# Designing a nanobody against Tsi6

The target is a Tsi6 domain-containing protein from Pseudomonas: MKPTTPLEYVDKALALAIDRQNRIPGFPVYATVIDQLKYIRAVFDGTEKDKSKLHRLTIGTIAAKEFEPTDEALAVALLHVYYIAEQSANGLKIRLPGEK

The starting nanobody, numbered sequentially along its chain: QVQLQESGGGLVQAGGSLRLSCTTSGLTLSNSYLSWFRQAPGEEREFVGAISGDTGGTDYADSVKGRFTISRDNAKNTFYLQMNSLKTEDTAVYYCAALQWDPSNSFDITLYWGQGTQVTVSS

Predicted complex (target, then binder):
């Protein structure tokens, strides 16, 4: 089975990213990813009303350049979140990864 | 103080089953994303699966889909990993983890870890 809500996708990515940071605490890219994921989570749960930073996310680029060759699980989780966040940024009806 | 403690690990023959429990204190499961990770010797720690404490929605690594099931009992502050059709490659230390958020501060998010429990699957 796979995540069934936007929040579940973000929480999976957060759990992975925080685990990686705990194992390699000196790699600053994990902190950048975690900060963006926390912002996205706050937008998705409605506690953050300012959606303007969704247009400035870098987690998609980070996933493709840093993690796709080295940490596929984290890369995929970040790309799923980016896919959902991009739709939200453009005011679209959210479709989850793999939905028609 | 948040604490997670795994139990139920041990030695089992391939094809067998085990049920792991993660008993928690100091956190609210309905504000948590509850997950299992595992680490074999010489390997990186890998995600096994998770359950949303809020919705009950689940997700699993491809290597365990159809064999492992996660459930939770919010009233007992406990969540579980039922492992069926075990294989020798499932041998690892299993860790429970809880991603806890504060509903009044969306940026106050912490991942808490258990101590780990050994699962050994013999052929």

All structures and binding effects here come from computation, and none has been tested by experiment.

## The face around target K12

What happens with Y33→L in the nanobody's CDR1?

Predicted binding is weaker. The tyrosine packs against target D11, K12 and A15, whereas the leucine meets target I24 and F27 in a different pose. The broad ring may help seat the binder.

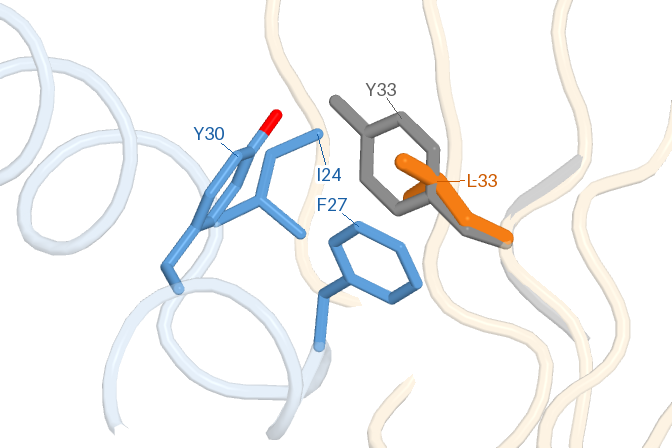
Y33→L near target I24, F27 and Y30, with the old binder overlaid on the new pose, old side chain gray, new orange and target residues blue. In every panel, a dashed line is a polar contact in that particular model; only those that persist from model to model count as bonds in the text.

How does Y33→D/D59→E/F107→L fare?

It is expected to be a much weaker binder, and no reliable pose emerges. The swaps alter Y33's packing, the CDR2 salt bridge from D59 to target K12, and F107, which rests on target K38 and Y39 from CDR3. Their effects cannot be separated.

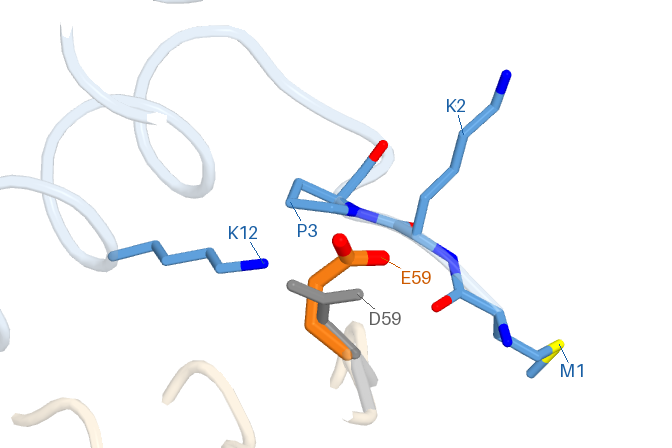
D59→E overlaid on the earlier pose, near target M1, K2, P3 and K12.

What about L99→S/P103→I/F107→I in CDR3?

Predicted binding is far weaker, with no dependable placement. Serine offers little of the nonpolar surface that L99 presses against target D11 and L14. F107 also loses its ring, and replacing P103, which has no steady contact, could loosen the loop.

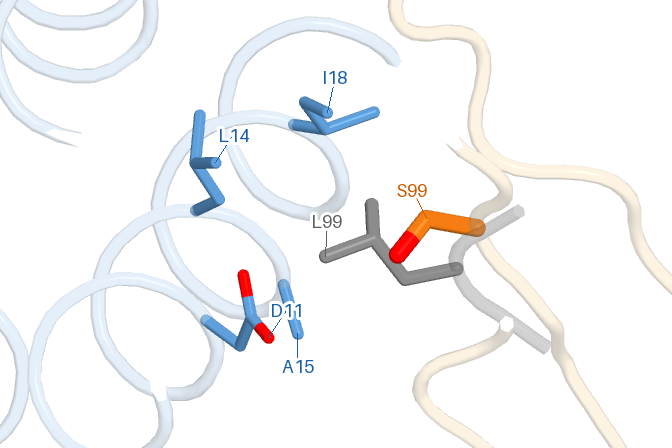
L99→S with target D11, L14, A15 and I18.

Does S32→A in CDR1 make a difference?

Predicted binding is stronger, and this design becomes the reference for comparison. Neither serine nor alanine touches the target consistently, so the contacts do not explain the gain.

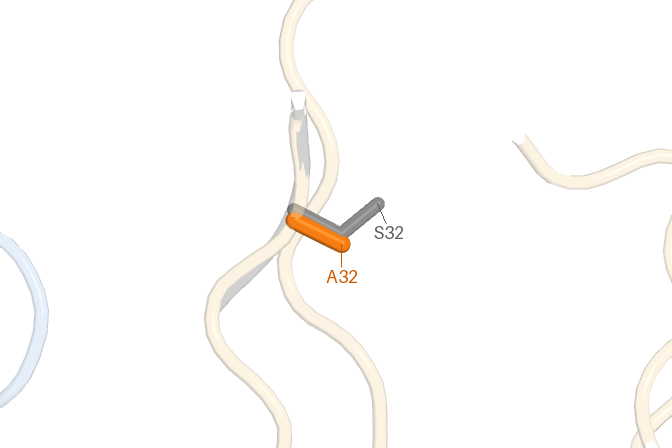
S32→A, with no target residue close enough to show.

## CDR3 and the region around target R41

What follows from D54→S/Q100→V/T110→I?

The design is expected to be a stronger binder and takes over as the reference. None of these positions, in CDR2 and CDR3, has a lasting target contact before or after. Valine and isoleucine favor extended backbones and might steady CDR3, but no swap can be credited individually.

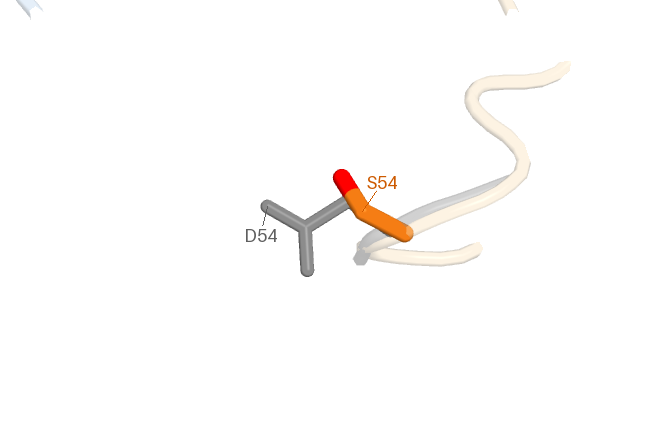
D54→S, with no target residue within drawing range.

How does V100→P/W101→Q/S104→R change things?

Predicted binding is much weaker, and the binder's position becomes uncertain. Of the three original residues, only W101 makes a steady contact, against target R41. Proline restricts the backbone and could distort CDR3, though this design alone cannot single it out.

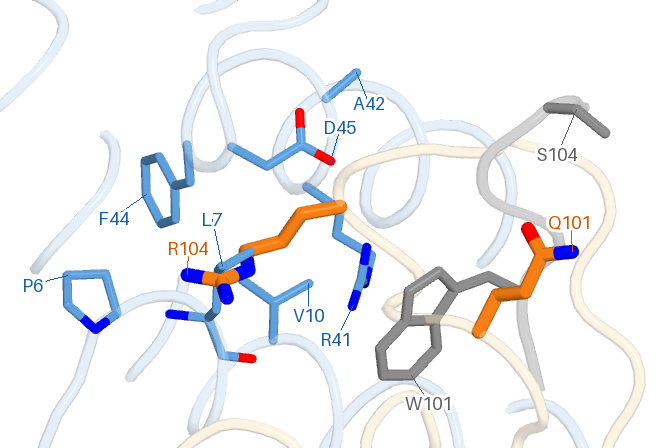
W101→Q/S104→R overlaid on the earlier pose, near target R41, A42 and D45.

And W101→Q/S104→R/D108→I?

This design is expected to be a stronger binder, making it the new reference. Q101 hydrogen-bonds to target R41 where tryptophan packed, a natural pairing of an amide with arginine. Positions 104 and 108 still make no steady contact. Two swaps are shared with the previous design, suggesting that the proline hurt there, that I108 helps here, or both.

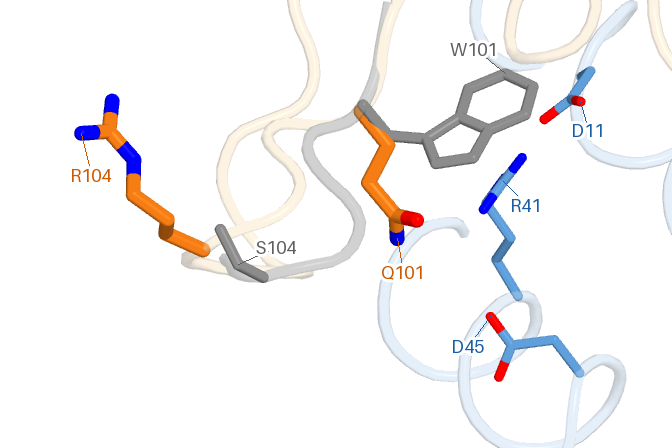
W101→Q/S104→R with target D11, R41 and D45.

Where does G57→N/L99→Q/I109→V lead?

Predicted binding is far weaker, and no trustworthy pose is found. In the reference, CDR2's G57 grazes target T4 and E8, L99 packs on target D11 and L14, and I109 leans on target K38. Added bulk, added polarity and a shorter side chain, respectively, could each contribute.

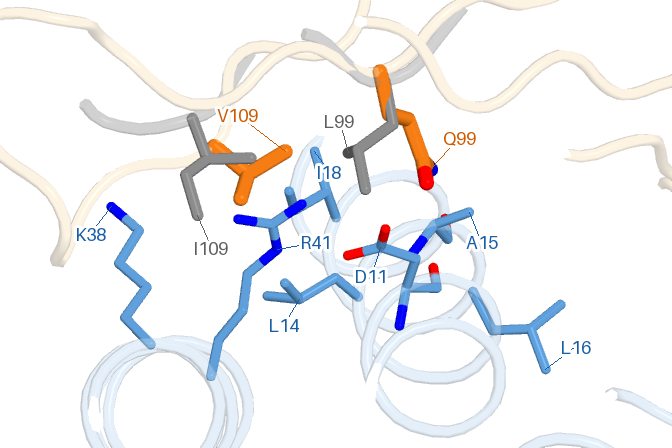
I109→V/L99→Q overlaid on the earlier pose, near target D11, L14 and K38.

What does I109→D do alone?

It is expected to be a much weaker binder. Aspartate still touches target K38 and gains a salt bridge to target R41. However, the binder's Q101 loses its hydrogen bond to that arginine, and F107 stops packing on target K38. The new charge pair apparently cannot repay the lost contacts and nonpolar surface.

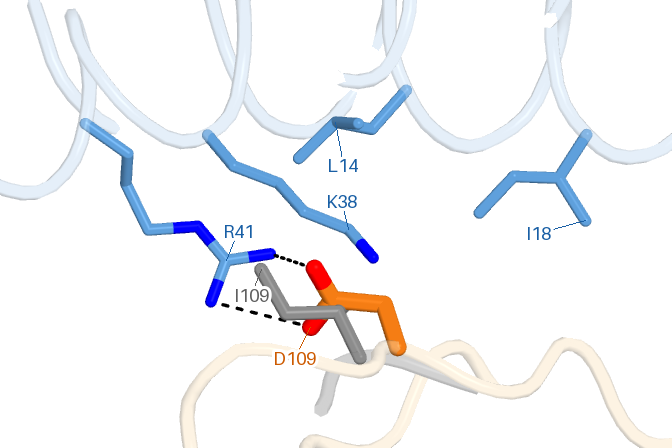
I109→D with target L14, I18, K38 and R41.

## CDR2 and its neighboring loops

What comes of Y33→R/S52→G/T58→L?

Predicted binding is far weaker. The reference sets Y33 against target D11 and K12 and S52 against target E8, with T58 skimming target M1 and K2. Now the pose differs: R33 packs on target F27 and hydrogen-bonds to target Y30 and T70, while G52 and L58 only brush the area around target I24. These contacts seem a poor substitute for the original seat.

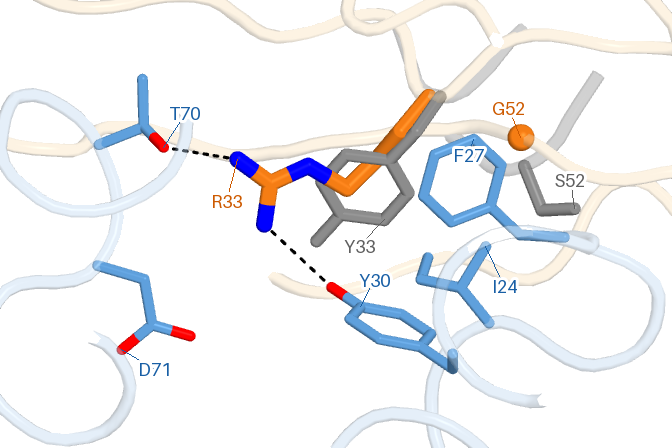
Y33→R/S52→G near target I24, F27, Y30 and T70, with the old binder overlaid on the new pose.

How does T55→G/Q101→W/R104→S compare?

Much weaker binding is predicted. Glycine lacks the hydroxyl through which T55 hydrogen-bonds to target E8, although the binder's S52 picks up a bond to that glutamate. The other swaps restore starting residues: W101 packs on target R41 in place of a hydrogen bond, and position 104 stays without steady contact. Losing either original bond could matter.

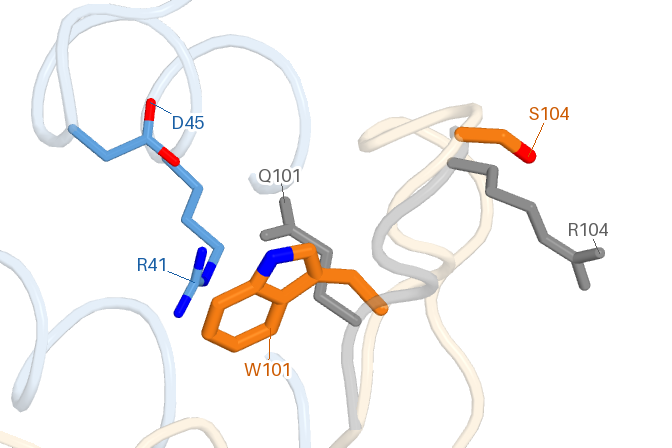
Q101→W/R104→S with target R41 and D45.

What is the effect of Q101→L/I109→M/L111→M?

The design is expected to be a weaker binder. L101 can only pack against target R41, while M109 reaches beyond target K38 to L14 and R41. M111 keeps target A15 and I18 but loses D19. The binder's F107 also gives up its packing and backbone hydrogen bond with target K38, and framework Y60 leaves target M1. The wider reach at 109 seemingly fails to offset these losses.

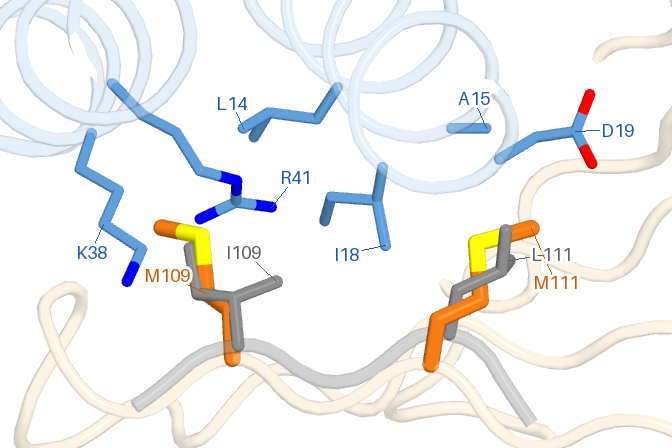
I109→M/L111→M with target L14, A15, I18, D19, K38 and R41.

What happens with Y33→G/S52→A/G57→T?

Predicted binding is much weaker, without a well-defined pose. The swaps remove the ring lying on target D11 and K12, strip a hydroxyl beside target E8, and add a branched side chain near target T4. Any of these might unsettle the fit.

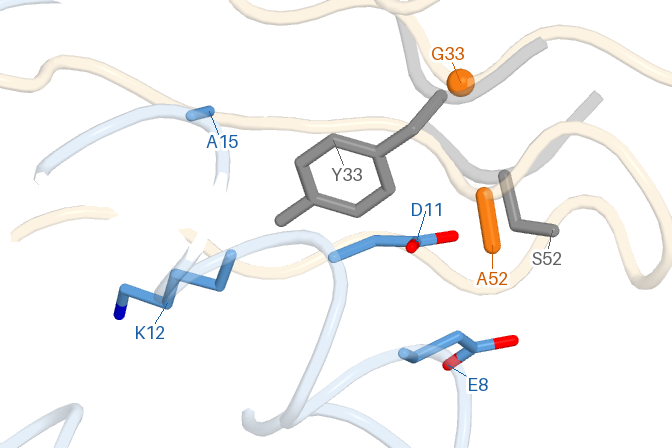
Y33→G/S52→A overlaid on the earlier pose, near target E8, D11, K12 and A15.

Does T58→V matter?

Predicted binding is essentially unchanged, so the reference stays. Threonine only skims target M1 and K2, while the similarly shaped, nonpolar valine packs on that methionine. This contact at the chain's end appears to add little.

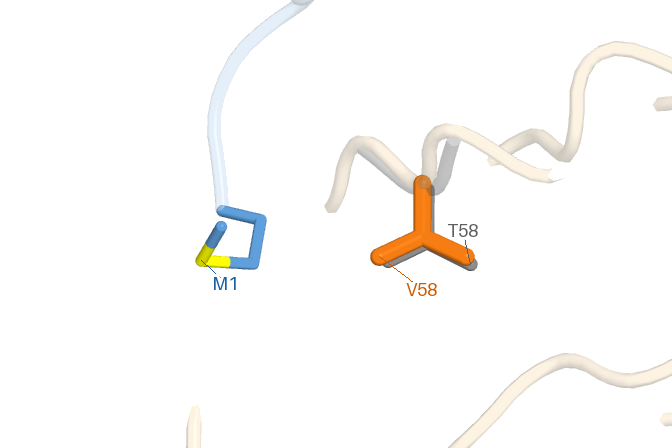
T58→V beside target M1.

What about Y33→F/S52→R/T58→E?

It is expected to be a far weaker binder. The pose shifts, carrying F33 from target D11 and K12 to N90 and L92. R52 leaves target E8 and hydrogen-bonds to target Q87 and the K93 backbone, close to the like charge of target R95. E58 has no steady partner, and the binder's D59 stops packing on target P3 and K12. Arginine may be too large for serine's place, but the missing tyrosine hydroxyl or new glutamate could also matter.

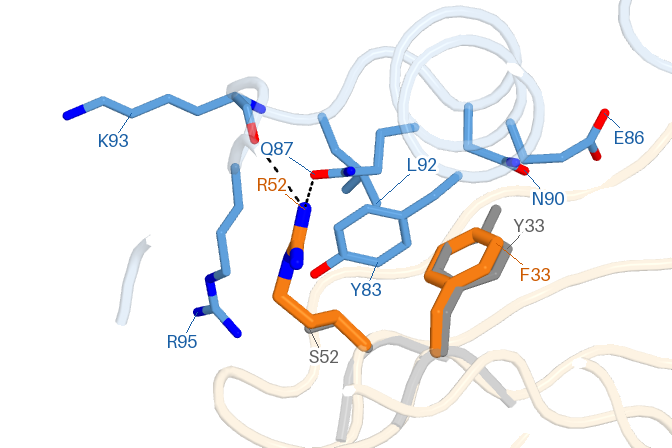
Y33→F/S52→R near target Q87, N90, L92, K93 and R95, with the old binder overlaid on the new pose.

## CDR3 along the target's helices

How does G57→S/T58→I/L111→I turn out?

Predicted binding is far weaker, and the model cannot place the binder reliably. L111 lies across target A15, I18 and D19, where isoleucine's earlier branch may fit poorly. Both CDR2 swaps also add bulk near the target's N-terminus, so the cause remains open.

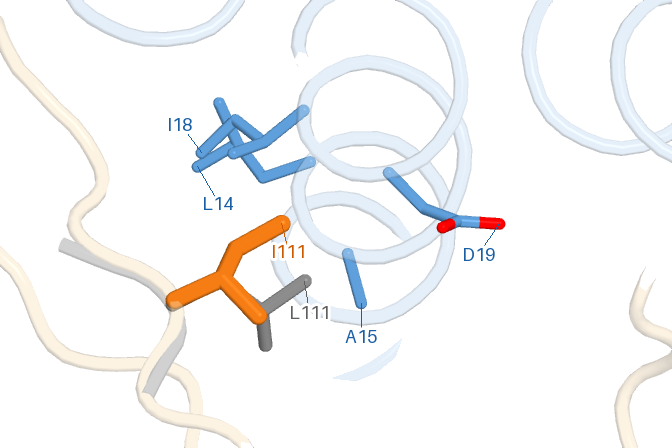
L111→I overlaid on the earlier pose, near target L14, A15, I18 and D19.

What does F107→M change?

Predicted binding is about the same, and the swap is not kept. Methionine retains the packing and backbone hydrogen bond with target K38 but loses target Y39. The aromatic ring thus seems dispensable when a long nonpolar side chain replaces it.

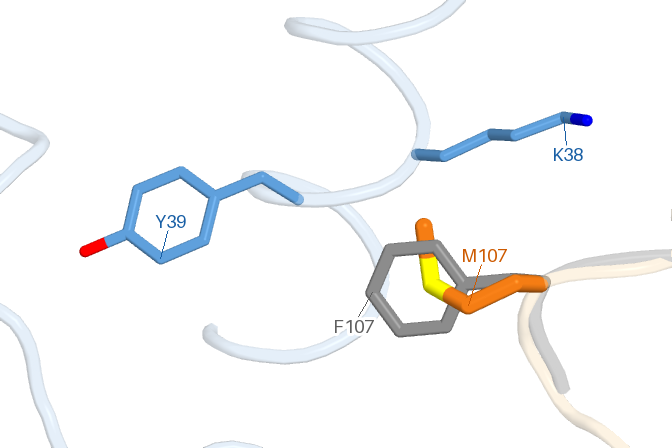
F107→M with target K38 and Y39.

What happens with L99→N?

The design is expected to be a much weaker binder. Asparagine hydrogen-bonds to the backbone of target D11 and touches target A15, but gives up leucine's packing on target D11 and L14. Together with the serine and glutamine designs, this suggests that position 99 needs a nonpolar side chain.

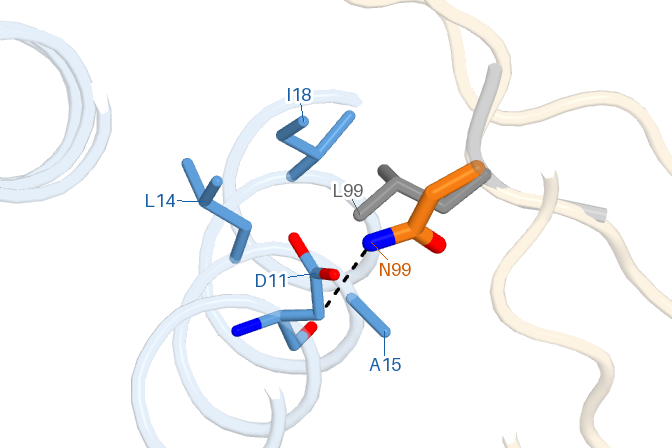
L99→N with target D11, L14, A15 and I18.

## The interface as a whole

The best design carries S32→A/D54→S/Q100→V/W101→Q/S104→R/D108→I/T110→I. It has a confidently modeled interface and is expected to be a much stronger binder than the starting nanobody.

Its sequence is: QVQLQESGGGLVQAGGSLRLSCTTSGLTLSNAYLSWFRQAPGEEREFVGAISGSTGGTDYADSVKGRFTISRDNAKNTFYLQMNSLKTEDTAVYYCAALVQDPRNSFIIILYWGQGTQVTVSS

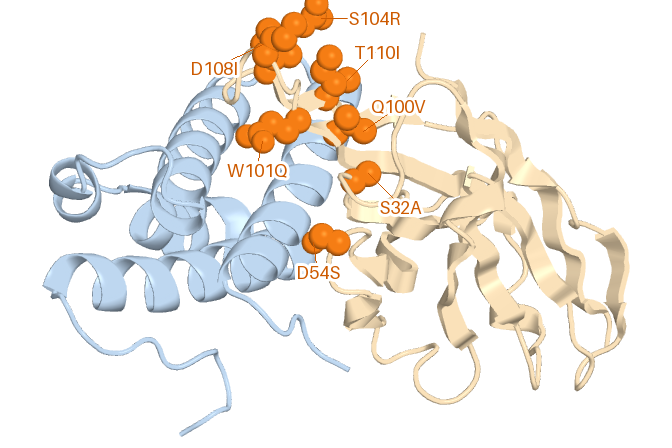
The final complex, with the target pale blue, the binder pale orange and side chains changed from the start as orange spheres.

The predictions favor covering the target helix from E8 to D19 with the binder's Y33 ring and nonpolar L99 and L111. Small polar S52 and T55 meet target E8, and D59 pairs with target K12. Framework F37, F47 and W113 add packing, while E44 and R45 form salt bridges to target R23 and D19, though none of these framework residues was varied.

Around target K38 and R41, the models favor nonpolar I109, phenylalanine or methionine at 107, and a hydrogen-bonding Q101, whose benefit was never isolated. The other retained swaps make no steady contact, so residues that may shape the loops also deserve attention.

The predictions argue against replacing Y33, making position 99 polar or putting an acid at 109. Less certainly, they discourage proline at 100 and enlarging G57. A new hydrogen bond or salt bridge is not expected to help here when it costs established packing.